# Variants of a nanobody against a Bacillota ASCH domain-containing protein

The nanobody covered a mixed surface on its target, an ASCH domain-containing protein from Bacillota. Strands near the target's N-terminus, neighbouring loops and parts of helices presented aromatic, polar and charged side chains side by side.

Target sequence: MKLWDAPFNSIKNGSKTIEMRLNDEKRSTIKVNDVIVFTNISTGDKIKTKVDNLYKYKTFEELYNNHDKISIGYKIDETASFEDMYNYYSKEDIDKYGVVGIEVRVI

Starting binder sequence: QLQLVESGGGLVQAGGSMRLSCAASRNIQNYQMGWHRQAPGKQRELVAKILPRSRLYADSVKGRFTISRDNTKNTVYLQMNSLKVEDTAVYYCAAFEMKEDDAYWGQGTQVTVSS

Structure prediction before any mutation:
């Protein structure tokens, strides 16, 4: 899976433990104990991670309400807003698929 | 497939300005668009990223560079002001679509800042 530099580095350093995606057909096949390789889009660097948990919700608002902002990738001085996810996904797709928090750790 | 073609690079004096363009082969409104650069002997780095609701800049270019887009022209721009010698690099346009996990790159355009 591909990430921009900031979320990639946050997973690499362990502060971000939850990757947020649509629970689309591709993500619905992910299982606990799967290995996910993240690629930094900018550098091509790769990190190997293991899936520890999967958290499924109808909306990103629900996901945000159940996980602390650091674990989902925000810095301590940032304000977390579930509306930030509209930069990546349409409301129609979110309503169609629902969302998944993929809990990962570097291995 | 999405094709990206950069243009507008060249030679410029320090303190000068330059605008890069990235023409996409189809609609880019649902893409996260970015400009990256690679200086000799360095890793490629993100310079600026434009999302539907936000723009992000590398600290080294904040206040000097501006990313924008025109969805009707399928084009992304990088306005570079107050150029420095350390801005010398090949500049690449990139597009990322998170749902399909697809990333696309242009061929790059050389920017050379002379002192």
């Amino acid at each position: 899976m591909k990430l921009w530099d900031a979320p990639f580095n946050s997973i690499k350093n362990g502060s971000k433990t939850i990757e947020m995606r649509l629970n689309d057909e591709k993500r619905s096949t992910i299982k606990v104990n799967d290995v996910i390789v993240f690629t930094n889009i900018s550098t091509g660097d790769k990190i190997k991670t293991k899936v520890d948990n999967l958290y499924k919700y109808k909306t990103f608002e629900e996901l945000y309400n159940n996980h602390d902002k650091i674990s989902i990738g925000y810095k301590i001085d940032e304000t977390a807003s579930f509306e930030d996810m509209y930069n990546y996904y349409s409301k129609e797709d979110i309503d169609k698929y629902g969302v998944v928090g993929i809990e990962v750790r570097v291995i | 497939q999405l094709q990206l073609v950069e243009s507008g690079g060249g030679l410029v004096q320090a303190g000068g300005s330059m605008r890069l363009s990235c023409a996409a082969s189809r609609n880019i409104q649902n893409y996260q668009m970015g400009w990256h650069r690679q200086a000799p002997g360095k890793q490629r780095e993100l310079v600026a990223k434009i999302l539907p609701r936000s723009r992000l800049y590398a600290d080294s270019v904040k206040g000097r560079f501006t990313i924008s887009r025109d969805n009707t022209k399928n084009t992304v721009y990088l306005q570079m002001n107050s150029l420095k010698v350390e801005d010398t690099a090949v500049y690449y346009c990139a597009a990322f679509e998170m749902k399909e996990d697809d990333a696309y790159w242009g061929q790059g355009t050389q920017v050379t800042v002379s002192s």

All structures and binding outcomes were computed, and none was measured experimentally. Residues were numbered sequentially along each chain, without an antibody numbering scheme. Each step changed the running best binder and was compared with it.

## Step 1: L51I+R53T+S54R

The L51I+R53T+S54R variant looked about even in the predictions, and the starting design remained the running best. In CDR2, I51 lay against target N87 and Y88, as leucine had. T53 gave up contact with target Y86 but added a hydrogen bond to N87. Binder S54 had only grazed N87, whereas R54 formed a salt bridge with target E78. The new polar contacts brought no net gain.

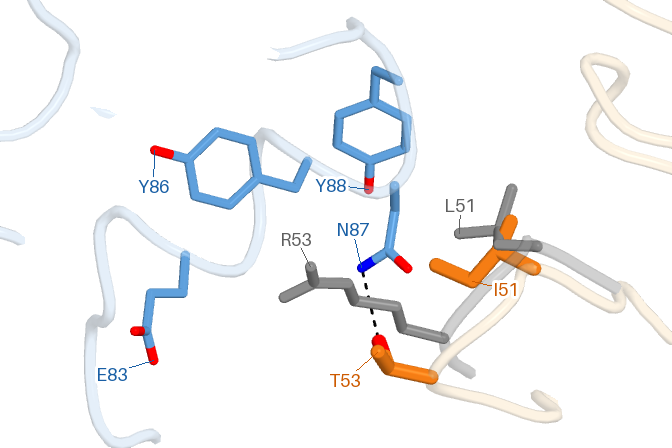
R53T and L51I near target E83, Y86, N87 and Y88, with old side chains gray, new ones orange and target residues blue. The close-ups each come from a single predicted structure, whose polar contacts are dashed; the description keeps to bonds found in a majority of the models.

## Step 2: L51S

The L51S variant was predicted to bind better and became the running best. Serine kept the contact with target N87 but no longer reached Y88, and binder R53 stopped resting against N87. These losses did not explain the improvement.

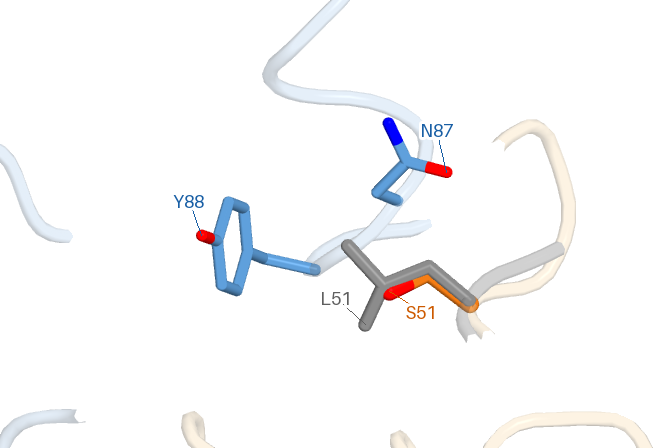
L51S beside target N87 and Y88.

## Step 3: S51F+S54Q+D101A

Introducing S51F+S54Q+D101A sharply lowered predicted affinity, and the variant could not be placed reliably on the target. D101, in CDR3, had touched target M1, hydrogen-bonded with K2 and formed salt bridges with K2 and R21. Removing its negative charge from this basic patch was a plausible cause, although the CDR2 changes near target N87 could also have contributed.

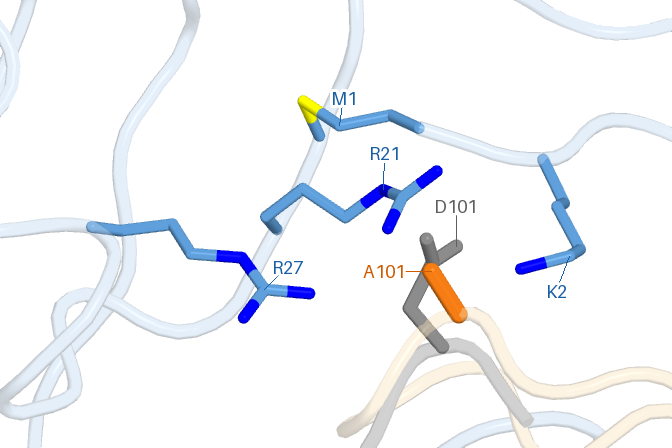
D101A laid onto the earlier design's pose, with target M1, K2, R21 and R27.

## Step 4: S51G+S54N

In the model, S51G+S54N made little difference, and it was not kept. G51 nearly lost touch with target N87, while N54 settled against that residue and made a backbone hydrogen bond to it. Binder Q32 exchanged its hydrogen bond to target W4 for one to the N87 backbone. The gains and losses may have cancelled.

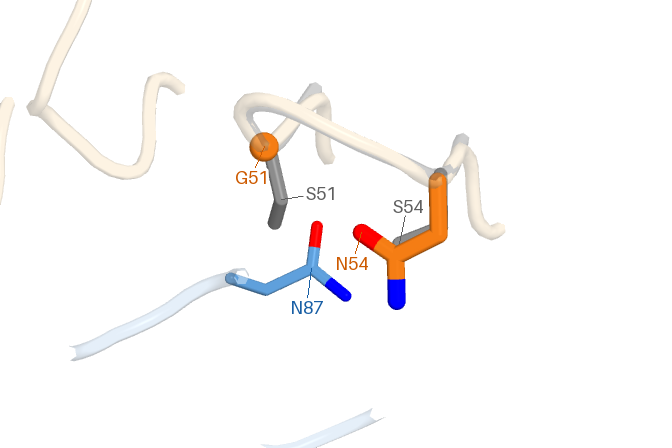
S54N and S51G around target N87.

## Step 5: Q32W

For the Q32W variant, computed binding was far worse. Q32, in CDR1, had lain against target W4 and Y88 and hydrogen-bonded to W4. Tryptophan touched both rings and bonded to the target N87 backbone, but lost the bond to W4. Farther away, binder E100 lost its salt bridge with target K26, and binder W105 left target S42. The bulky ring may therefore have disturbed the wider fit.

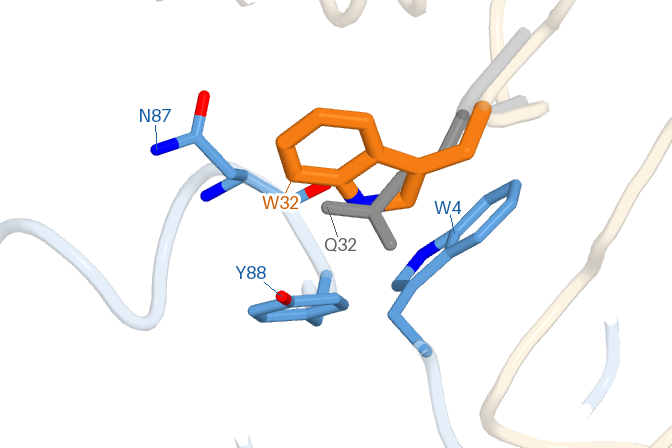
Q32W among target W4, N87 and Y88.

## Step 6: P52S+F96Y+D101S

Introducing P52S+F96Y+D101S greatly reduced expected affinity and left no dependable model of the complex. Binder P52 had rested on target N87, and binder F96 on target K2, W4 and I41. The changes freed the CDR2 backbone, added a hydroxyl at a largely nonpolar contact and removed the charge at position 101. Their effects could not be separated.

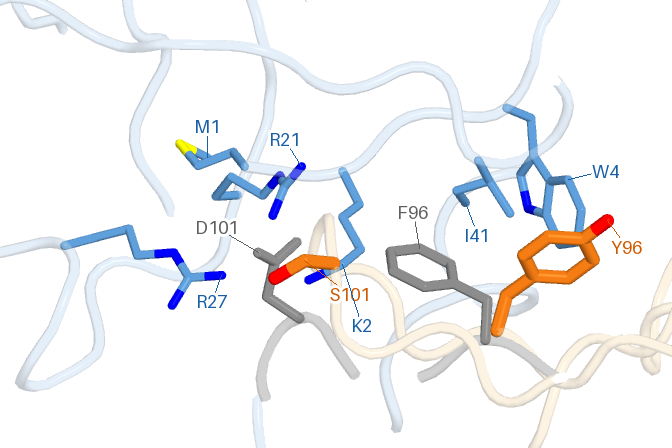
D101S and F96Y laid onto the earlier design's pose, near target K2, W4, R21 and I41.

## Step 7: Q32H+S51N+D101M

The Q32H+S51N+D101M variant looked like a large setback in the predictions, and its position on the target was uncertain. Methionine could not reproduce the salt bridges from binder D101 to target K2 and R21. The variant also replaced the glutamine bonded to target W4 and the serine beside target N87, so no single change could be blamed.

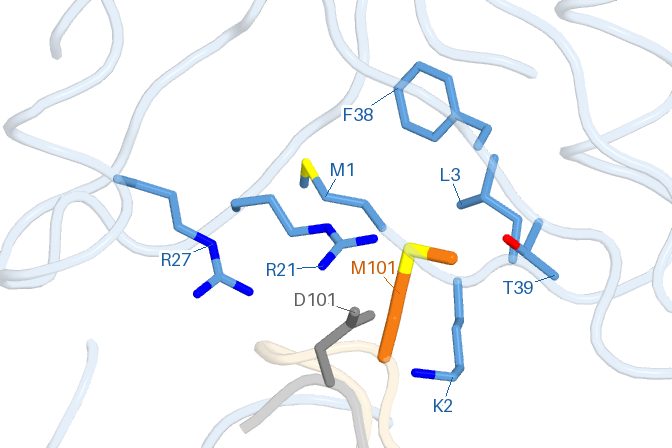
D101M laid onto the earlier design's pose, near target M1, K2, R21 and R27.

## Step 8: R53F+F96I

The R53F+F96I variant was predicted to bind worse. F53 preserved the arginine's contact with target Y86 and its backbone hydrogen bond to N87. I96 still met target W4 and I41 but no longer reached K2. Binder H36 also drew away from target W4, and binder M98 from target R21 and Y88. This pattern suggested looser packing around the smaller residue at position 96, though that change was not isolated.

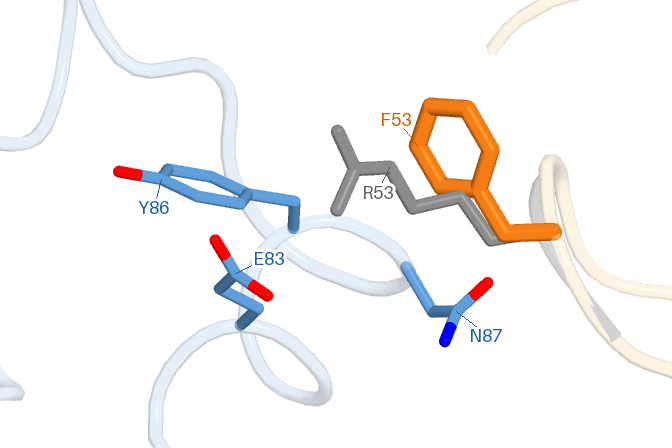
R53F beside target E83, Y86 and N87.

## Step 9: Q32K

Introducing Q32K alone severely lowered predicted affinity, and no reliable binding geometry emerged. A neutral amide beside target W4 and Y88 had become a longer, positively charged side chain. Lysine cannot accept a hydrogen bond as glutamine does, and its charge was probably costly to bury there.

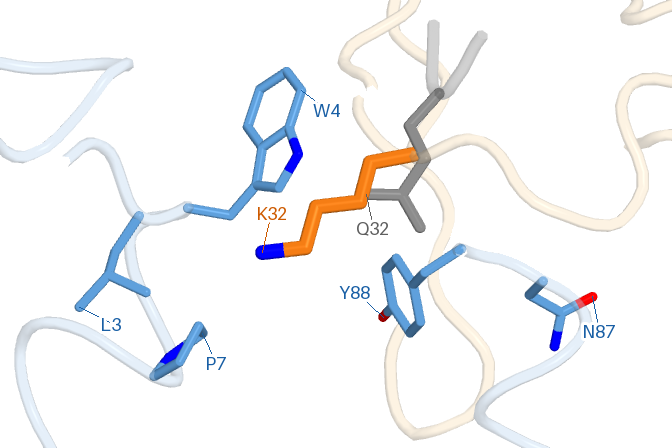
Q32K with target L3, W4, P7, N87 and Y88.

## Step 10: Q32F+K99L

In the model, Q32F+K99L looked much poorer than the running best. F32 touched target W4, N87 and Y88 but offered no hydrogen bond. In CDR3, L99 kept its contacts with target L22 and R27 and gained D24, while losing Y89, D93 and Y97. Binder S51 and P52 also parted from target N87. Either change could have been costly, although the result matched the sensitivity of position 32 in steps 5 and 9.

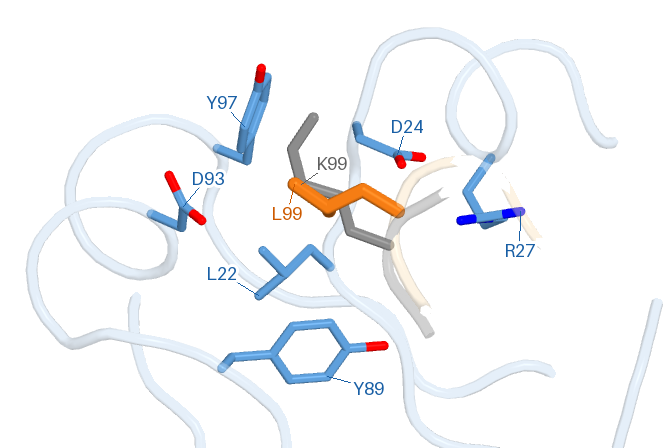
K99L among target L22, D24, R27, Y89, D93 and Y97.

## Step 11: S51E+F96E

For the S51E+F96E variant, computed binding was far weaker, and the complex could not be modelled with confidence. One carboxylate replaced the serine beside target N87, and another replaced the ring lying against target K2, W4 and I41. Despite the nearby lysine, a charge probably suited the nonpolar faces of W4 and I41 poorly, though S51E may have shared the blame.

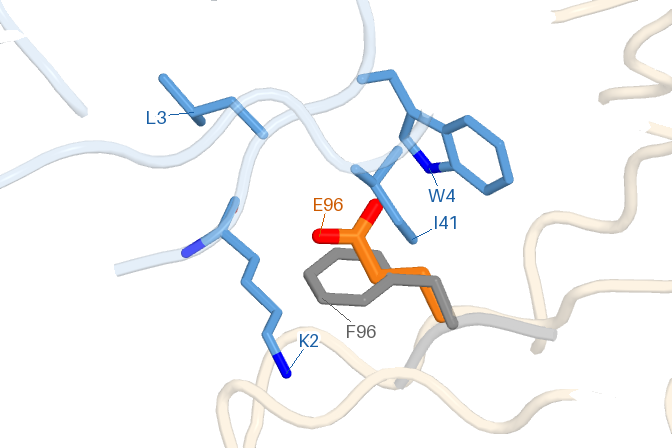
F96E near target K2, L3, W4 and I41.

## Step 12: Q32F+R53L

Introducing Q32F+R53L cut expected affinity steeply. L53 retained the arginine's contacts with target Y86 and N87, whereas F32 again met target W4 without a hydrogen bond. Binder K99 lost target Y89, and binder E100 lost its salt bridge with target K26. As the change shared with step 10, Q32F was the likelier cause.

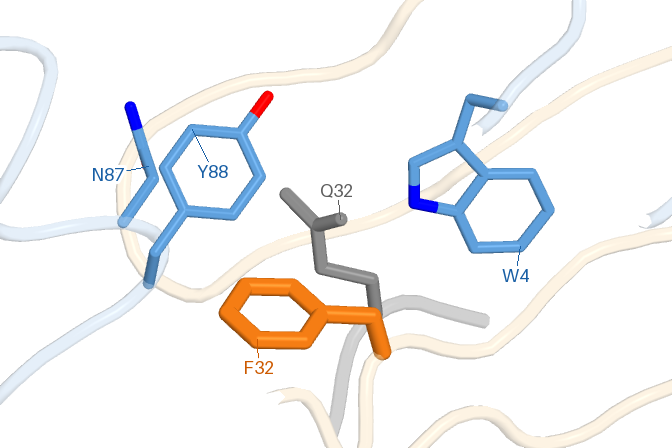
Q32F among target W4, N87 and Y88.

## Step 13: M98F

The M98F variant looked level with the running best in the predictions and was not kept. In CDR3, phenylalanine lay against target R21, Y88 and Y89 as methionine had, but the backbone hydrogen bond to target R27 disappeared. Binder K99 gained a salt bridge with target D93, while binder E100 and D101 lost theirs with target K26 and K2, respectively. The site appeared to have room for a ring.

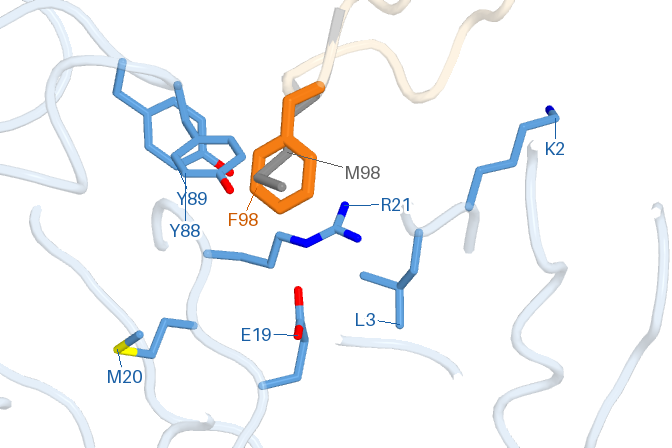
M98F near target E19, M20, R21, Y88 and Y89.

## Step 14: Q32R+P52K

The Q32R+P52K variant was predicted to bind far worse and had no trustworthy placement. Long, positive side chains replaced the glutamine at target W4 and the proline at target N87. The outcome resembled that of Q32K, although a cost from losing the rigid proline could not be excluded.

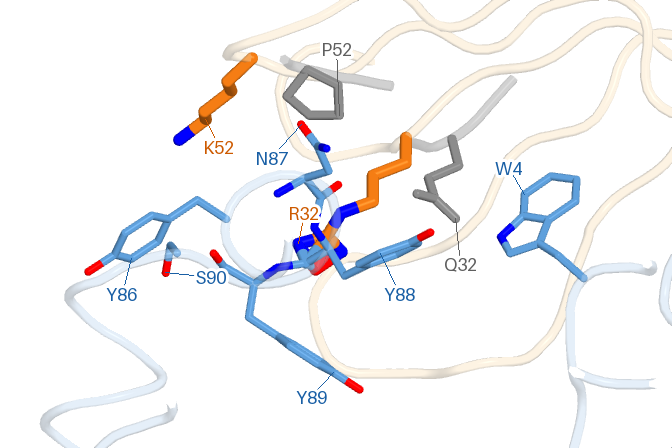
Q32R and P52K near target W4, Y86, N87 and Y88.

## Step 15: S51L+M98F+A103L

Introducing S51L+M98F+A103L raised predicted affinity, and all three changes entered the running best. In CDR3, A103 had touched only target K2, whereas leucine also reached I41. L51 stayed against target N87, and F98 against target R21, Y88 and Y89. Binder D101 lost its salt bridge with target R21 but kept the one with K2.

M98F alone had been neutral, and leucine at position 51 had fared worse than serine. The added nonpolar contact of L103 was thus the likeliest source of the gain, although the changes may have acted together.

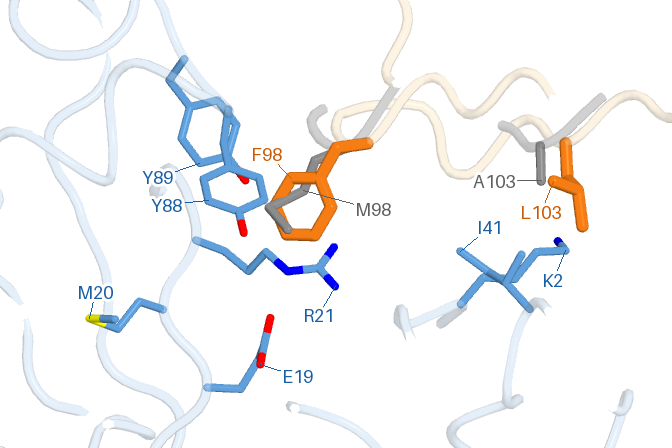
M98F and A103L with target K2, R21, I41, Y88 and Y89.

## Step 16: M33T+L51I

In the model, M33T+L51I looked like a major loss. M33, in CDR1, had only brushed target W4, and threonine made no lasting contact. I51 met target N87 as leucine had, so the contacts did not account for the drop. Because L51I had been tolerated alongside other changes in step 1, M33 may have mattered by supporting the binder's own fold.

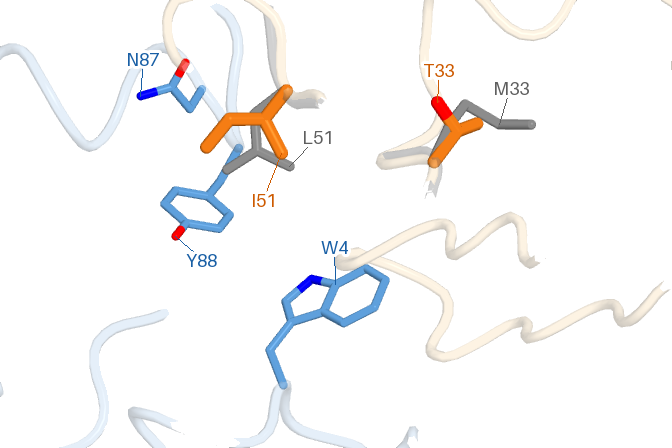
L51I and M33T near target W4, N87 and Y88.

## Step 17: F98E

For the F98E variant, computed binding was worse. Glutamate formed a salt bridge with target R21 and still touched Y89, but it lost Y88 and came close to the negatively charged target E19. Repulsion and the loss of nonpolar contact probably outweighed the new ion pair.

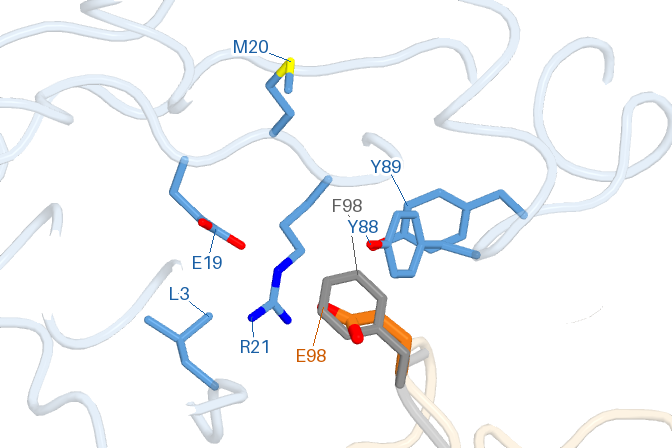
F98E among target E19, R21, Y88 and Y89.

## Step 18: K49I+L51F

Introducing K49I+L51F increased expected affinity, and this CDR2 variant became the running best. I49 kept the lysine's contact with target W4 without its charge. Where L51 had touched only target N87, F51 also reached W4 and Y88, and binder S54 gained a hydrogen bond to N87. A more complete nonpolar cover over W4 was a plausible explanation, but neither change was tested alone.

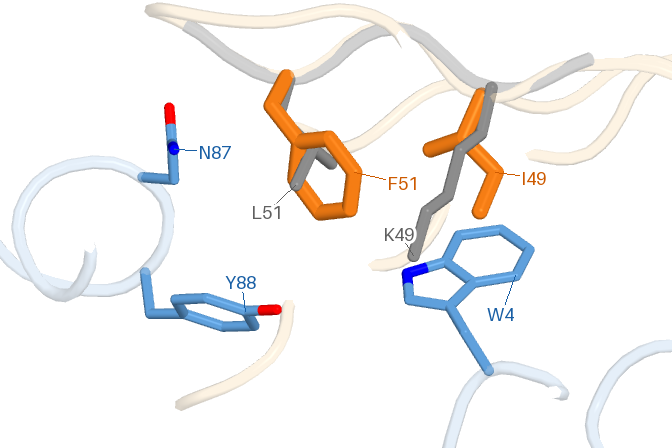
L51F and K49I beside target W4, N87 and Y88.

## Step 19: F96M+D101Q

The F96M+D101Q variant looked far weaker in the predictions and was not kept. M96 touched target K2, W4 and I41, as phenylalanine had. Q101 preserved the hydrogen bonds with target K2 but lost the salt bridge and the contact with M1. Binder F51 also left target W4, and binder F98 left target R21. The result fitted a need for negative charge at position 101, though losing the ring at position 96 may also have mattered.

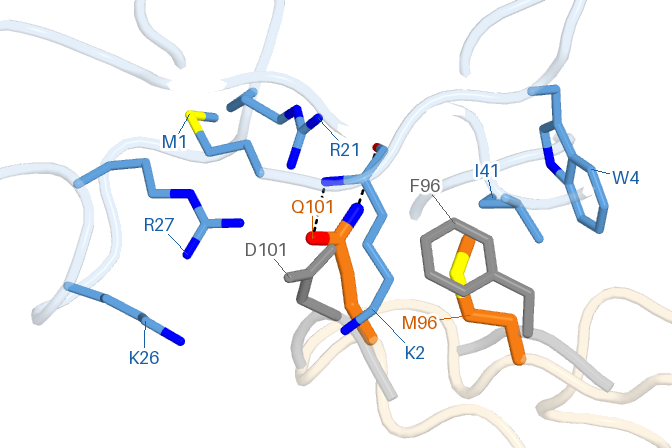
D101Q and F96M near target M1, K2, W4, R21 and I41.

## The best design and what the predictions favored

The design from step 18 was the best overall. It differed from the start by K49I+L51F+M98F+A103L, was predicted to bind far better and had a confidently modelled interface.

Final binder sequence: QLQLVESGGGLVQAGGSMRLSCAASRNIQNYQMGWHRQAPGKQRELVAIIFPRSRLYADSVKGRFTISRDNTKNTVYLQMNSLKVEDTAVYYCAAFEFKEDDLYWGQGTQVTVSS

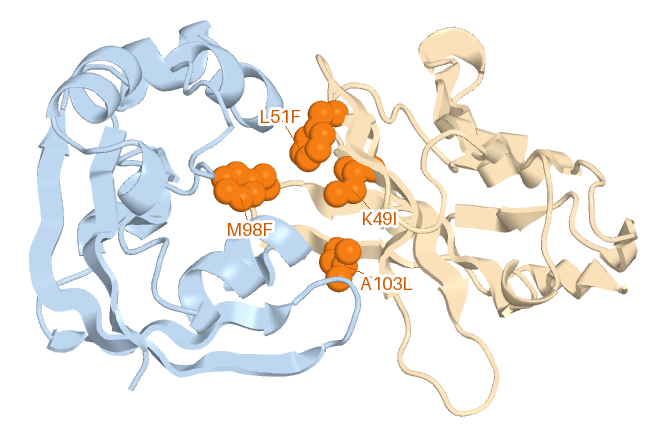
The whole final complex, with the target pale blue, the binder pale orange and side chains that differ from the start as orange spheres.

The predictions favored a binder that enclosed target W4, here with Q32, H36, L46, I49, F51 and F96. Glutamine was preferred at position 32, where every variant with an aromatic or basic replacement fared far worse. Position 51 followed no simple size rule: serine beat leucine, yet so did phenylalanine when paired with I49. Binder positions 53 and 54, near target N87, appeared more tolerant.

In CDR3, the favored arrangement placed F96 and L103 against target K2 and I41, an uncharged methionine or phenylalanine at position 98 against target R21, Y88 and Y89, and the acidic D101 beside target K2. Every variant lacking F96 or D101 fared worse, although each carried other changes too.

The predictions argued against extra bulk or positive charge at binder position 32 and an acid at position 98. Less directly, they also argued against replacing M33 or F96 and against neutralizing D101.